The target is an NAD(P)-binding domain-containing protein from Mesangiospermae, and the sequence shown may be only one domain of it.

Target sequence: MSGKVVCVTGASGYIASWLVKLLLQKGYAVKGSVRDPEEPKKTEHLRQLEGANERLHLLKGNLLEGFI

Starting antibody Fv, with each chain numbered sequentially from its first residue: VH: QVQLVESGGNVVQPGRSLRLSCTASGFTFSSYDMHWVRQAPDKGLEWVAIILYDGSVQFYADSVKGRFTISRDNSKDTLYLQMNSLRAEDTAVYYCAKQDDYEDDEPPEYVWGQGTTVTVSS VL: DIQMTQSPSTLSASVGDRVTITCRASQSIYSRLAWYQQKPGKAPKLLIYKASSLLSGVPSRFSGSGSGTEFTLTISGLQPDDFATYYCQQLHDGLTFGQGTKVEIK

Predicted complex (target, then binder):
């Protein structure tokens, strides 16, 4: 629970962003890969999630690379 | 050629258990989150459960919480659904589905198996 | 717990007809809605995502519209291949399908 980190690939996608929401609600820290973490249109729906400011970390990438 | 093959469907009495399996081929199974989706004649399609690519986290629909357990064995490229305390409303064709995650400006596609039929009746 | 309600449950139509199917969400899902086509013995096939975006390879006679809580799928000039069951799916909070609309030959 607290302190656990979970990785989500393609975090800005419809299904994956719902998973990010659920994980944040459960108290996980989340590392989410997105194509461009600096593009607000692709990331604002994630950054607005409850707990995201503290526990959501968006990384440039497209698979599992860098998730350990 | 991605393939998903479900098995383990049967006719069982209420209160009994079943275990469904889904064998995957044609892709790197351990890289994908996997789902179970069921289809009953009266209710149509219903999402049942998801398990993350590494098996670390699972989520369930409210209708099955506490009764069903999704799991995976990445060494065997196999997804499972353990169904306990079965009820008549669990009667459905059960599909496993591979989630193809994309950006939110791209289609949210699943790749589906052929389904396995579970009938819960007296 | 977003509920999706489709109407009608069954629709009888002839080739060439314009048919409209509606889907209503119990709360706003913005435009996070997909439409699927399913034929007997086959898995569902994605037609439309983001409420109105047509998937590549889907005939242009299919169109989707709506946002918030009310959405429509329209088939203009119904073809024999279009007799099937259609489902909406919300993708905002969870994954919930409508109960389906069967389009039958009149």
């Amino acid at each position: 629970m607290s302190g656990k980190v979970v990785c989500v690939t393609g975090a800005s996608g419809y299904i994956a962003s719902w998973l990010v929401k659920l994980l944040l609600q459960k108290g996980y820290a989340v590392k989410g890969s997105v194509r461009d973490p600096e593009e607000p249109k692709k990331t604002e729906h994630l950054r607005q999630l409850e707990g995201a400011n503290e526990r959501l970390h968006l990384l440039k990438g497209n698979l599992l690379e860098g998730f350990i | 050629q991605v393939q998903l093959v479900e098995s383990g469907g049967n006719v069982v009495q209420p209160g009994r258990s079943l275990r469904l399996s889904c064998t995957a081929s044609g892709f790197t199974f351990s890289s994908y989150d996997m789902h179970w989706v069921r289809q009953a004649p009266d209710k149509g399609l219903e999402w049942v459960a998801i398990i993350l690519y590494d098996g670390s986290v699972q989520f369930y629909a409210d209708s099955v919480k506490g009764r069903f357990t999704i799991s995976r064995d990445n060494s065997k490229d196999t997804l499972y659904l353990q169904m306990n305390s079965l009820r008549a409303e669990d009667t459905a064709v059960y599909y496993c589905a591979k989630q193809d995650d994309y950006e939110d400006d791209e289609p949210p596609e699943y790749v589906w198996g052929q389904g396995t039929t579970v009938t819960v009746s007296s | 717990d977003i509920q999706m309600t489709q109407s009608p449950s069954t629709l009888s139509a002839s080739v060439g007809d314009r048919v409209t199917i509606t889907c209503r969400a119990s709360q706003s899902i913005y435009s996070r809605l997909a439409w699927y086509q399913q034929k007997p013995g086959k898995a569902p096939k994605l037609l439309i995502y983001k409420a109105s975006s047509l998937l590549s390879g889907v005939p242009s006679r299919f169109s989707g519209s709506g946002s918030g809580t009310e959405f429509t799928l329209t088939i203009s000039g119904l073809q024999p291949d279009d007799f099937a069951t259609y489902y909406c799916q919300q993708l905002h909070d969870g994954l919930t399908f409508g109960q389906g609309t069967k389009v039958e030959i009149k």

Every structure and every binding outcome described here is computed from modelled complexes of target and binder; none has been measured.

The first variant is compared with the starting design, which is the reference until something displaces it. It carries two heavy-chain substitutions, Tyr53Arg in CDR-H2 and Glu106Asp in CDR-H3. Tyr53 rests against target Cys7, and Glu106 forms a salt bridge with target Arg35. In this variant, the bond with the target is predicted to be about as strong as in the reference, which stays unchanged. Arg53 exchanges the Cys7 contact for a hydrogen bond to target Thr9, while Asp106 keeps the salt bridge. The backbone hydrogen bond from heavy-chain Asp104 to target Tyr14 disappears. One polar contact replacing a nonpolar one, with the acid retained, may explain the even result.

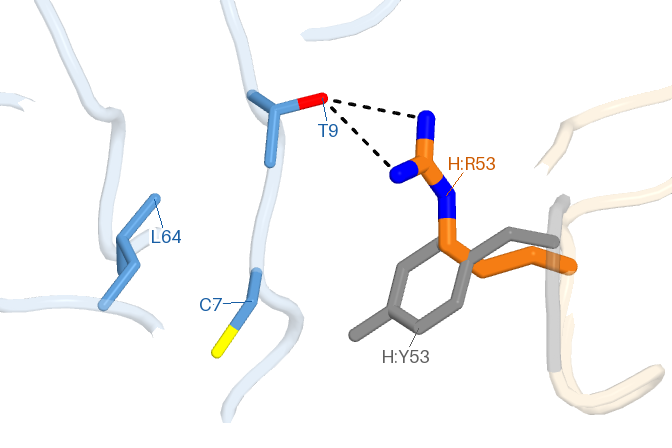
Heavy-chain Tyr53Arg near target Cys7, Thr9 and Leu64, with the old side chain in gray, the new one in orange and the target's residues in blue. The close-ups each come from a single predicted structure, whose polar contacts are dashed; the discussion ignores those that don't recur across predictions.

The next variant pairs heavy-chain His35Tyr, in CDR-H1, with light-chain Gly94Lys, in CDR-L3. Both original residues sit at the edge of contact, His35 near target Ile15 and Gly94 near target Trp18. Modelled in complex with the target, this variant is seemingly a much weaker binder, and the reference stands. The model no longer places either new residue reliably against the target. Both side chains are larger than the ones they replace, so crowding is a plausible cause, but the pair doesn't show which substitution does the damage.

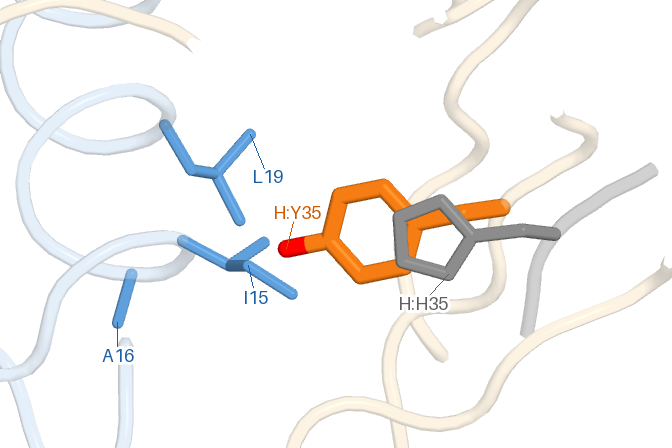
Heavy-chain His35Tyr, with target Ile15, Ala16 and Leu19.

Another pair joins heavy-chain Asp105Glu, in CDR-H3, to light-chain Asp93Trp, in CDR-L3. Each aspartate starts with a salt bridge, Asp105 to target Lys42 and Asp93 to target Lys21. Now, when it comes to Asp105Glu with Asp93Trp, predicted binding to the target stays about where it was, and the reference is kept. Glu105 has only marginal contact with Lys42. Trp93 gives up its charge but lies against target Ser17, Trp18, Lys21 and Leu49. The broad aromatic surface may make up for the lost charge pairing.

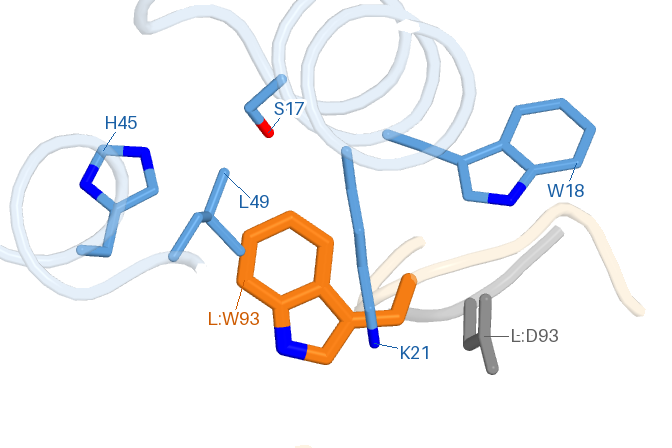
Light-chain Asp93Trp, with target Ser17, Trp18, Lys21, His45 and Leu49.

Heavy-chain Asp101Gln, in CDR-H3, comes together with light-chain Arg32Gly, in CDR-L1. Asp101 has slight contact with target Thr9 and Ala16, while Arg32 lies against target Tyr14. For the binder in complex with the target, this variant is predicted to be a roughly affinity-neutral change, so neither substitution is carried forward. Gln101 settles against target Gly13, and Gly32, with no side chain to offer, keeps only a trace of the Tyr14 contact. The Asp104 backbone hydrogen bond to Tyr14 is also lost. The gain at Gly13 may offset these losses.

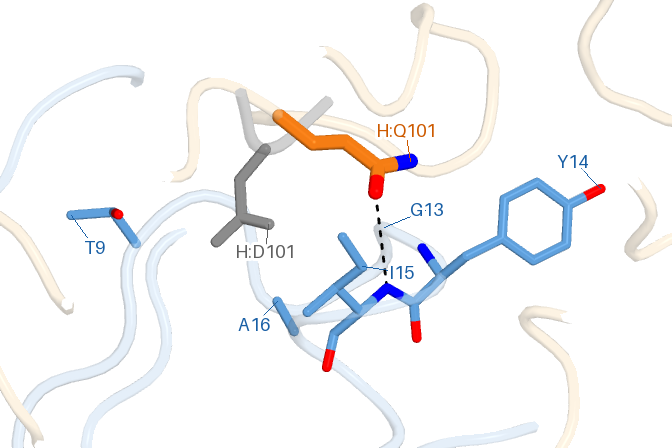
Heavy-chain Asp101Gln, with target Thr9, Gly13, Tyr14, Ile15 and Ala16.

Heavy-chain Leu52Tyr, in CDR-H2, is joined by light-chain Arg32Asn. Leu52 sits against target Leu19, and Arg32 again covers target Tyr14. This variant looks like a much worse binder than the reference in the predictions, and the reference holds. Neither new residue has a dependable modelled position. Since Arg32Gly was tolerated as part of an earlier pair, suspicion leans toward the bulkier, more polar Tyr52, though asparagine is not glycine and the two effects remain unseparated.

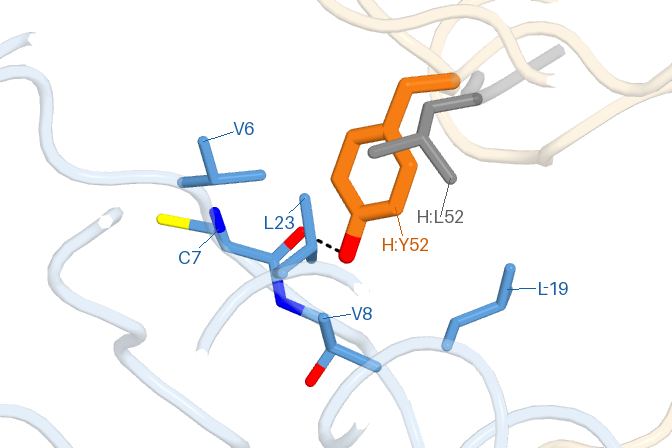
Heavy-chain Leu52Tyr, with target Val6, Cys7, Val8, Leu19 and Leu23.

Heavy-chain Tyr53Phe returns to the CDR-H2 position beside target Cys7, this time as a single substitution that removes only the tyrosine hydroxyl. In the Tyr53Phe variant, the bond with the target is predicted to be stronger than in the reference, so Phe53 is carried forward. It keeps the Cys7 contact and adds target Thr9 and Leu64. The light-chain Asp93 salt bridge with Lys21 drops out of this model without cancelling the gain. A less polar ring probably suits this largely nonpolar surface better.

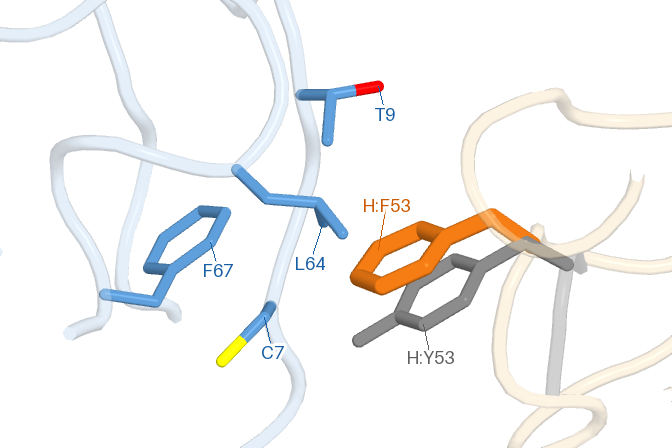
Heavy-chain Tyr53Phe, with target Cys7, Thr9, Leu64 and Phe67.

Heavy-chain Asp104Glu lengthens an acid in CDR-H3. In the new reference, Asp104 shares a backbone-to-backbone hydrogen bond with target Ser12 and lies against target His45. The Asp104Glu variant, modelled in complex with the target, is seemingly little different as a binder, and Asp104 stays. Glu104 keeps the Ser12 bond, adds a backbone hydrogen bond to target Tyr14 and touches that residue, but leaves His45. The light-chain Asp93 salt bridge with Lys21 reappears. Keeping the same charge probably makes this a mild exchange.

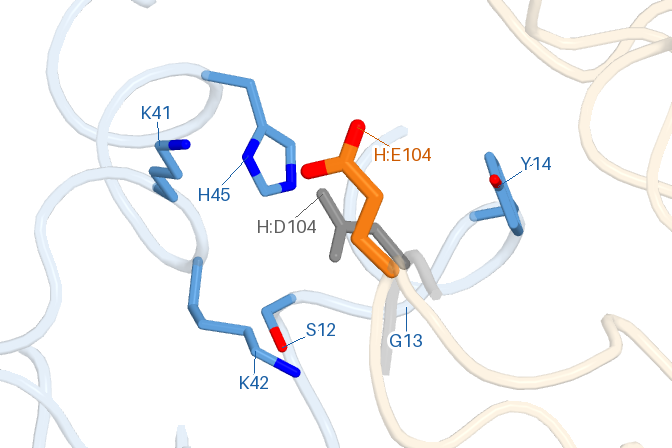
Heavy-chain Asp104Glu, with target Ser12, Gly13, Tyr14, Lys41, Lys42 and His45.

Heavy-chain Gln99Glu puts a negative charge in place of a neutral amide in CDR-H3, where Gln99 sits against target Ile15. Now, when it comes to Gln99Glu, predicted binding to the target gets worse, and Gln99 is retained. Glu99 still touches Ile15, while light-chain Leu91 gains contact with Ile15 and light-chain Asp93 regains its salt bridge with Lys21. The contact list therefore doesn't show the loss directly; the likely cost is holding a charge against a greasy side chain.

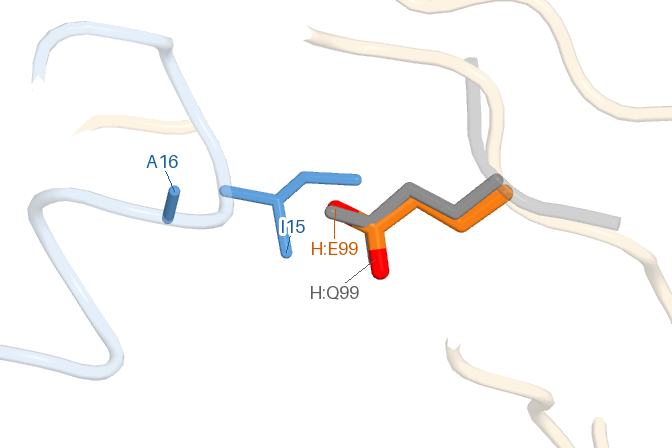
Heavy-chain Gln99Glu, with target Ile15 and Ala16.

Heavy-chain Pro108Met replaces a rigid nonpolar residue in CDR-H3 with a flexible one. Pro108 rests against target Tyr14. For the binder in complex with the target, the Pro108Met variant is predicted to be a roughly affinity-neutral change, so the reference keeps its proline. Met108 holds the same Tyr14 contact, with heavy-chain Asp104 now also touching Tyr14 and light-chain Leu91 touching Ile15. One nonpolar side chain appears to serve about as well as the other here.

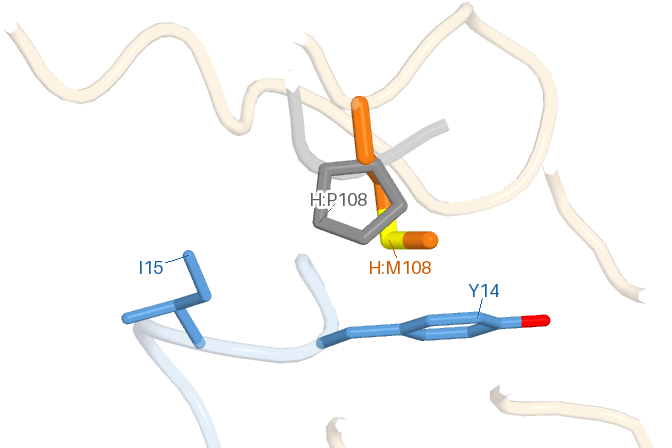
Heavy-chain Pro108Met, with target Tyr14 and Ile15.

Heavy-chain Phe59Trp enlarges an aromatic residue in CDR-H2. Phe59 spans a cluster formed by target Leu19, Leu22, Leu23 and the side chain of Lys26. The Phe59Trp variant looks like a worse binder than the reference in the predictions, and Phe59 stays. Trp59 touches only Leu22 and Lys26, losing Leu19 and Leu23. The larger ring system probably fits less well among these leucines.

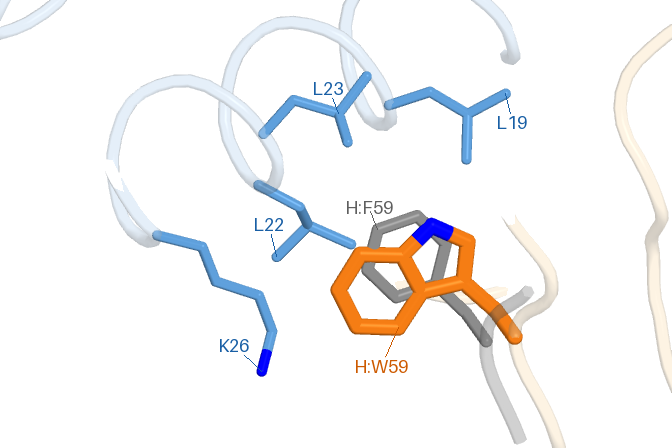
Heavy-chain Phe59Trp, with target Leu19, Leu22, Leu23 and Lys26.

Heavy-chain Ile50Val trims a branched nonpolar side chain in CDR-H2. Ile50 touches target Trp18 and Leu19. In the Ile50Val variant, the bond with the target is predicted to be stronger than in the reference, and Val50 joins Phe53 in the new one. Val50 keeps Leu19 but gives up Trp18, and heavy-chain Glu103 loses a hydrogen bond to target Ser12. These contacts don't explain the improvement; a smaller side chain may relieve some crowding, but nothing listed confirms it.

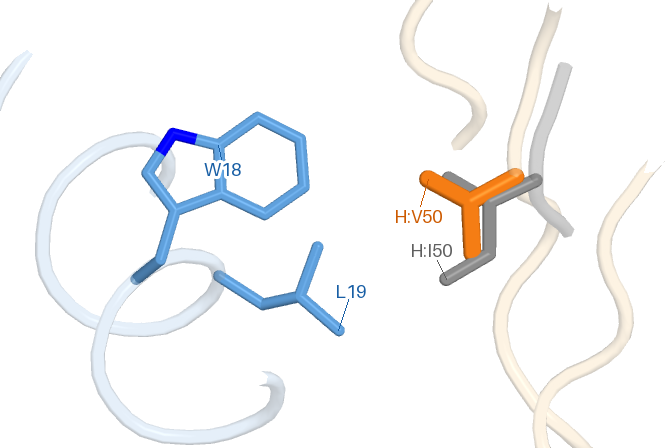
Heavy-chain Ile50Val, with target Trp18 and Leu19.

Light-chain Tyr49Phe removes a hydroxyl from a framework residue that has no lasting contact with the target. The Tyr49Phe variant, modelled in complex with the target, is seemingly about the same as a binder, and Tyr49 remains. Phe49 makes only slight contact with target Tyr14. With so little interaction before or after, a small effect is unsurprising.

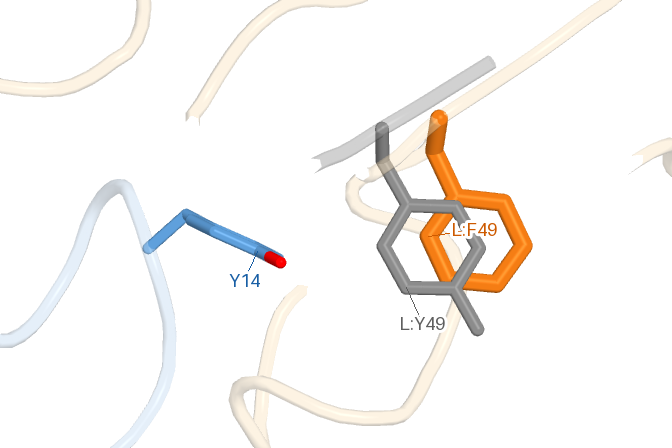
Light-chain Tyr49Phe, with target Tyr14.

Heavy-chain Ser56Asp, in CDR-H2, is combined with light-chain Leu95Ala, in CDR-L3. Ser56 grazes target Val6, whereas Leu95 sits against target Ile15 and Trp18. Now, when it comes to Ser56Asp with Leu95Ala, predicted binding to the target gets much worse, and neither substitution is kept. Asp56 gains a salt bridge with target Lys4, but Ala95 has no lasting target contact, and heavy-chain Tyr102 leaves target Leu63. Lost nonpolar contact may outweigh the new charge pair, although the two substitutions can't be judged separately.

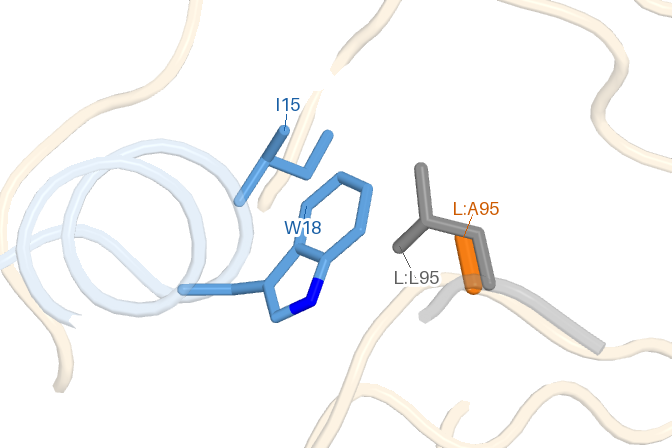
Light-chain Leu95Ala, with target Ile15 and Trp18.

Heavy-chain Glu103Asp shortens an acid in CDR-H3. Glu103 engages target Arg35 through a salt bridge, direct side-chain contact and a hydrogen bond to the arginine's backbone. For the binder in complex with the target, the Glu103Asp variant is predicted to be a roughly affinity-neutral change, and Glu103 stays in the reference. Asp103 turns to target Lys42, touching it and forming a salt bridge there. Exchanging one basic partner for another plausibly leaves the balance nearly even.

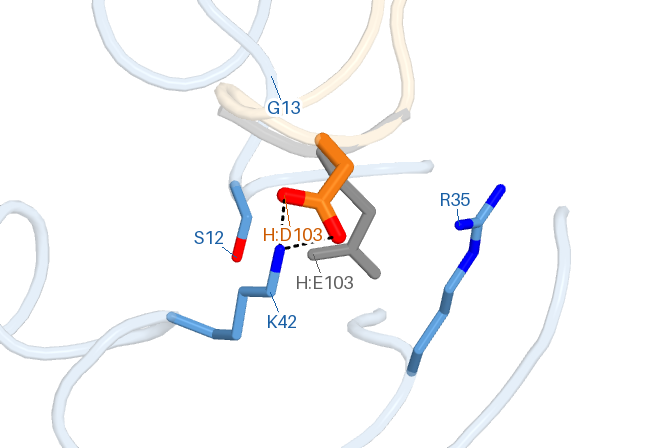
Heavy-chain Glu103Asp, with target Ser12, Gly13, Arg35 and Lys42.

Heavy-chain Phe59Val revisits the leucine-facing CDR-H2 position, now alongside light-chain Gly94Leu in CDR-L3. Phe59 touches target Leu19, Leu22, Leu23 and Lys26; Gly94 only skims Trp18. This variant looks like a much worse binder than the reference in the predictions, so both original residues stay. Neither replacement is placed with confidence in the model. Valine offers much less surface than phenylalanine, which may contribute, but the added bulk at position 94 could matter too.

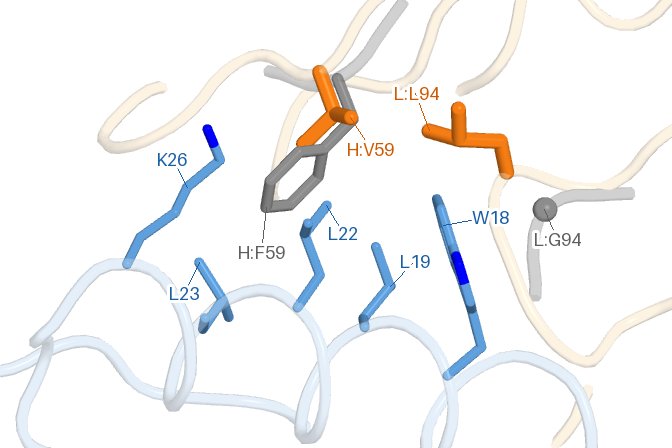
Heavy-chain Phe59Val and light-chain Gly94Leu, with target Trp18, Leu19, Leu22, Leu23 and Lys26.

Heavy-chain Val57Leu adds a little length to a nonpolar CDR-H2 side chain that touches target Val6, Leu23 and Tyr28. In the Val57Leu variant, the bond with the target is predicted to be much weaker than in the reference, which is unchanged. The model gives Leu57 no trustworthy position at the interface. Polarity hardly changes, so the extra size is the likelier problem.

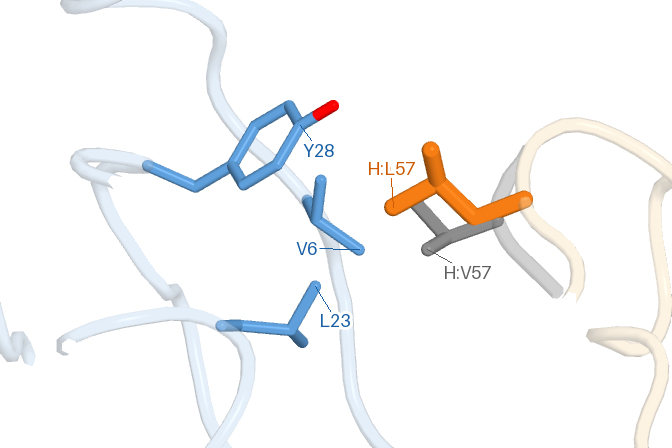
Heavy-chain Val57Leu, with target Val6, Leu23 and Tyr28.

Heavy-chain Asp33His, in CDR-H1, is paired with heavy-chain Glu103Arg, in CDR-H3. Asp33 has only slight contact with target Leu19, while Glu103 makes the Arg35 interactions described above. This variant, modelled in complex with the target, is seemingly a stronger binder, and both substitutions enter the reference. His33 touches target Val8, Thr9 and Leu19 and hydrogen-bonds to both the backbone and side chain of Thr9. Heavy-chain Ser31 adds a backbone hydrogen bond to Thr9 and touches Leu63, and Asp104 reaches Lys42. In exchange, Asp104 loses its backbone bonds to Ser12 and Tyr14, and Pro108 leaves Tyr14. Arg103 lies near Arg35, a like-charge pairing that would not normally help. The new contacts around His33 are the likelier source of the gain, but the pair leaves this unproven.

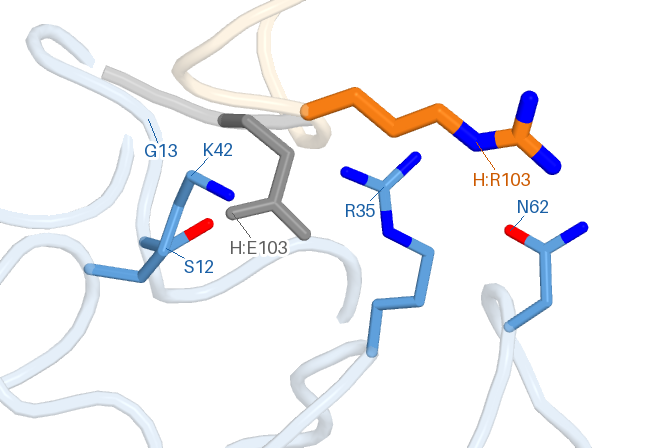
Heavy-chain Glu103Arg, with target Ser12, Gly13, Arg35, Lys42 and Asn62.

This last variant is the best design overall, predicted to bind far better than the starting one. It carries four heavy-chain substitutions: Asp33His, Ile50Val, Tyr53Phe and Glu103Arg.

Final design: VH: QVQLVESGGNVVQPGRSLRLSCTASGFTFSSYHMHWVRQAPDKGLEWVAVILFDGSVQFYADSVKGRFTISRDNSKDTLYLQMNSLRAEDTAVYYCAKQDDYRDDEPPEYVWGQGTTVTVSS VL: DIQMTQSPSTLSASVGDRVTITCRASQSIYSRLAWYQQKPGKAPKLLIYKASSLLSGVPSRFSGSGSGTEFTLTISGLQPDDFATYYCQQLHDGLTFGQGTKVEIK

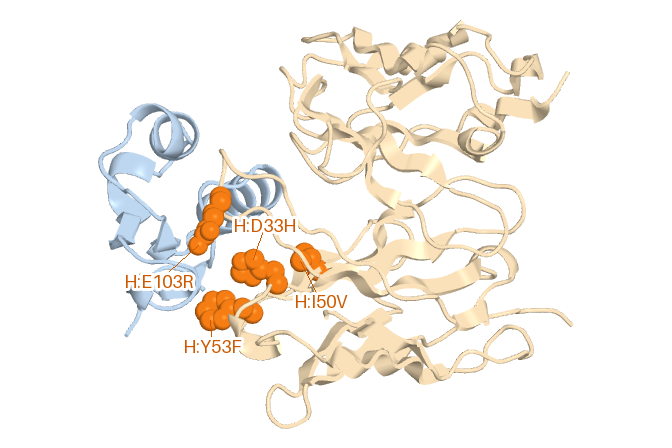
The whole final complex, with the target in pale blue, the binder in pale orange and the side chains that differ from the start shown as orange spheres.

For this target, the predictions favor a heavy-chain CDR-H2 that presents closely fitted nonpolar side chains. Position 59 favors phenylalanine against Leu19, Leu22, Leu23 and Lys26: tryptophan is predicted to be worse, and valine appears only in a much weaker pair. Position 57 favors valine over the longer leucine. Position 50 favors valine over isoleucine, for reasons the contacts leave open. Position 53 favors phenylalanine over tyrosine beside Cys7, Thr9 and Leu64; arginine there was roughly neutral alongside another substitution. Leu52 is best left alone, though the evidence against tyrosine comes from a pair.

In CDR-H1, histidine at position 33 looks promising because it can hydrogen-bond to Thr9, with its share of the gain still untested. In CDR-H3, position 99 should stay uncharged against Ile15. An acid at position 106 suits Arg35, and aspartate keeps that salt bridge. Position 103 is more permissive: glutamate and aspartate are predicted to be about equal, and arginine occurs in the best design without being shown to help by itself. Positions 104 and 108 tolerate the conservative replacements tried.

On the light chain, Leu95 is worth keeping against Ile15 and Trp18, and larger residues at Gly94 are a risk; both cautions rest on paired substitutions. Asp93 can pair with Lys21, but that salt bridge doesn't seem essential, since predicted binding improved with Phe53 even as it was lost. The main things to avoid are extra bulk at heavy-chain positions 57 and 59 and a negative charge against Ile15.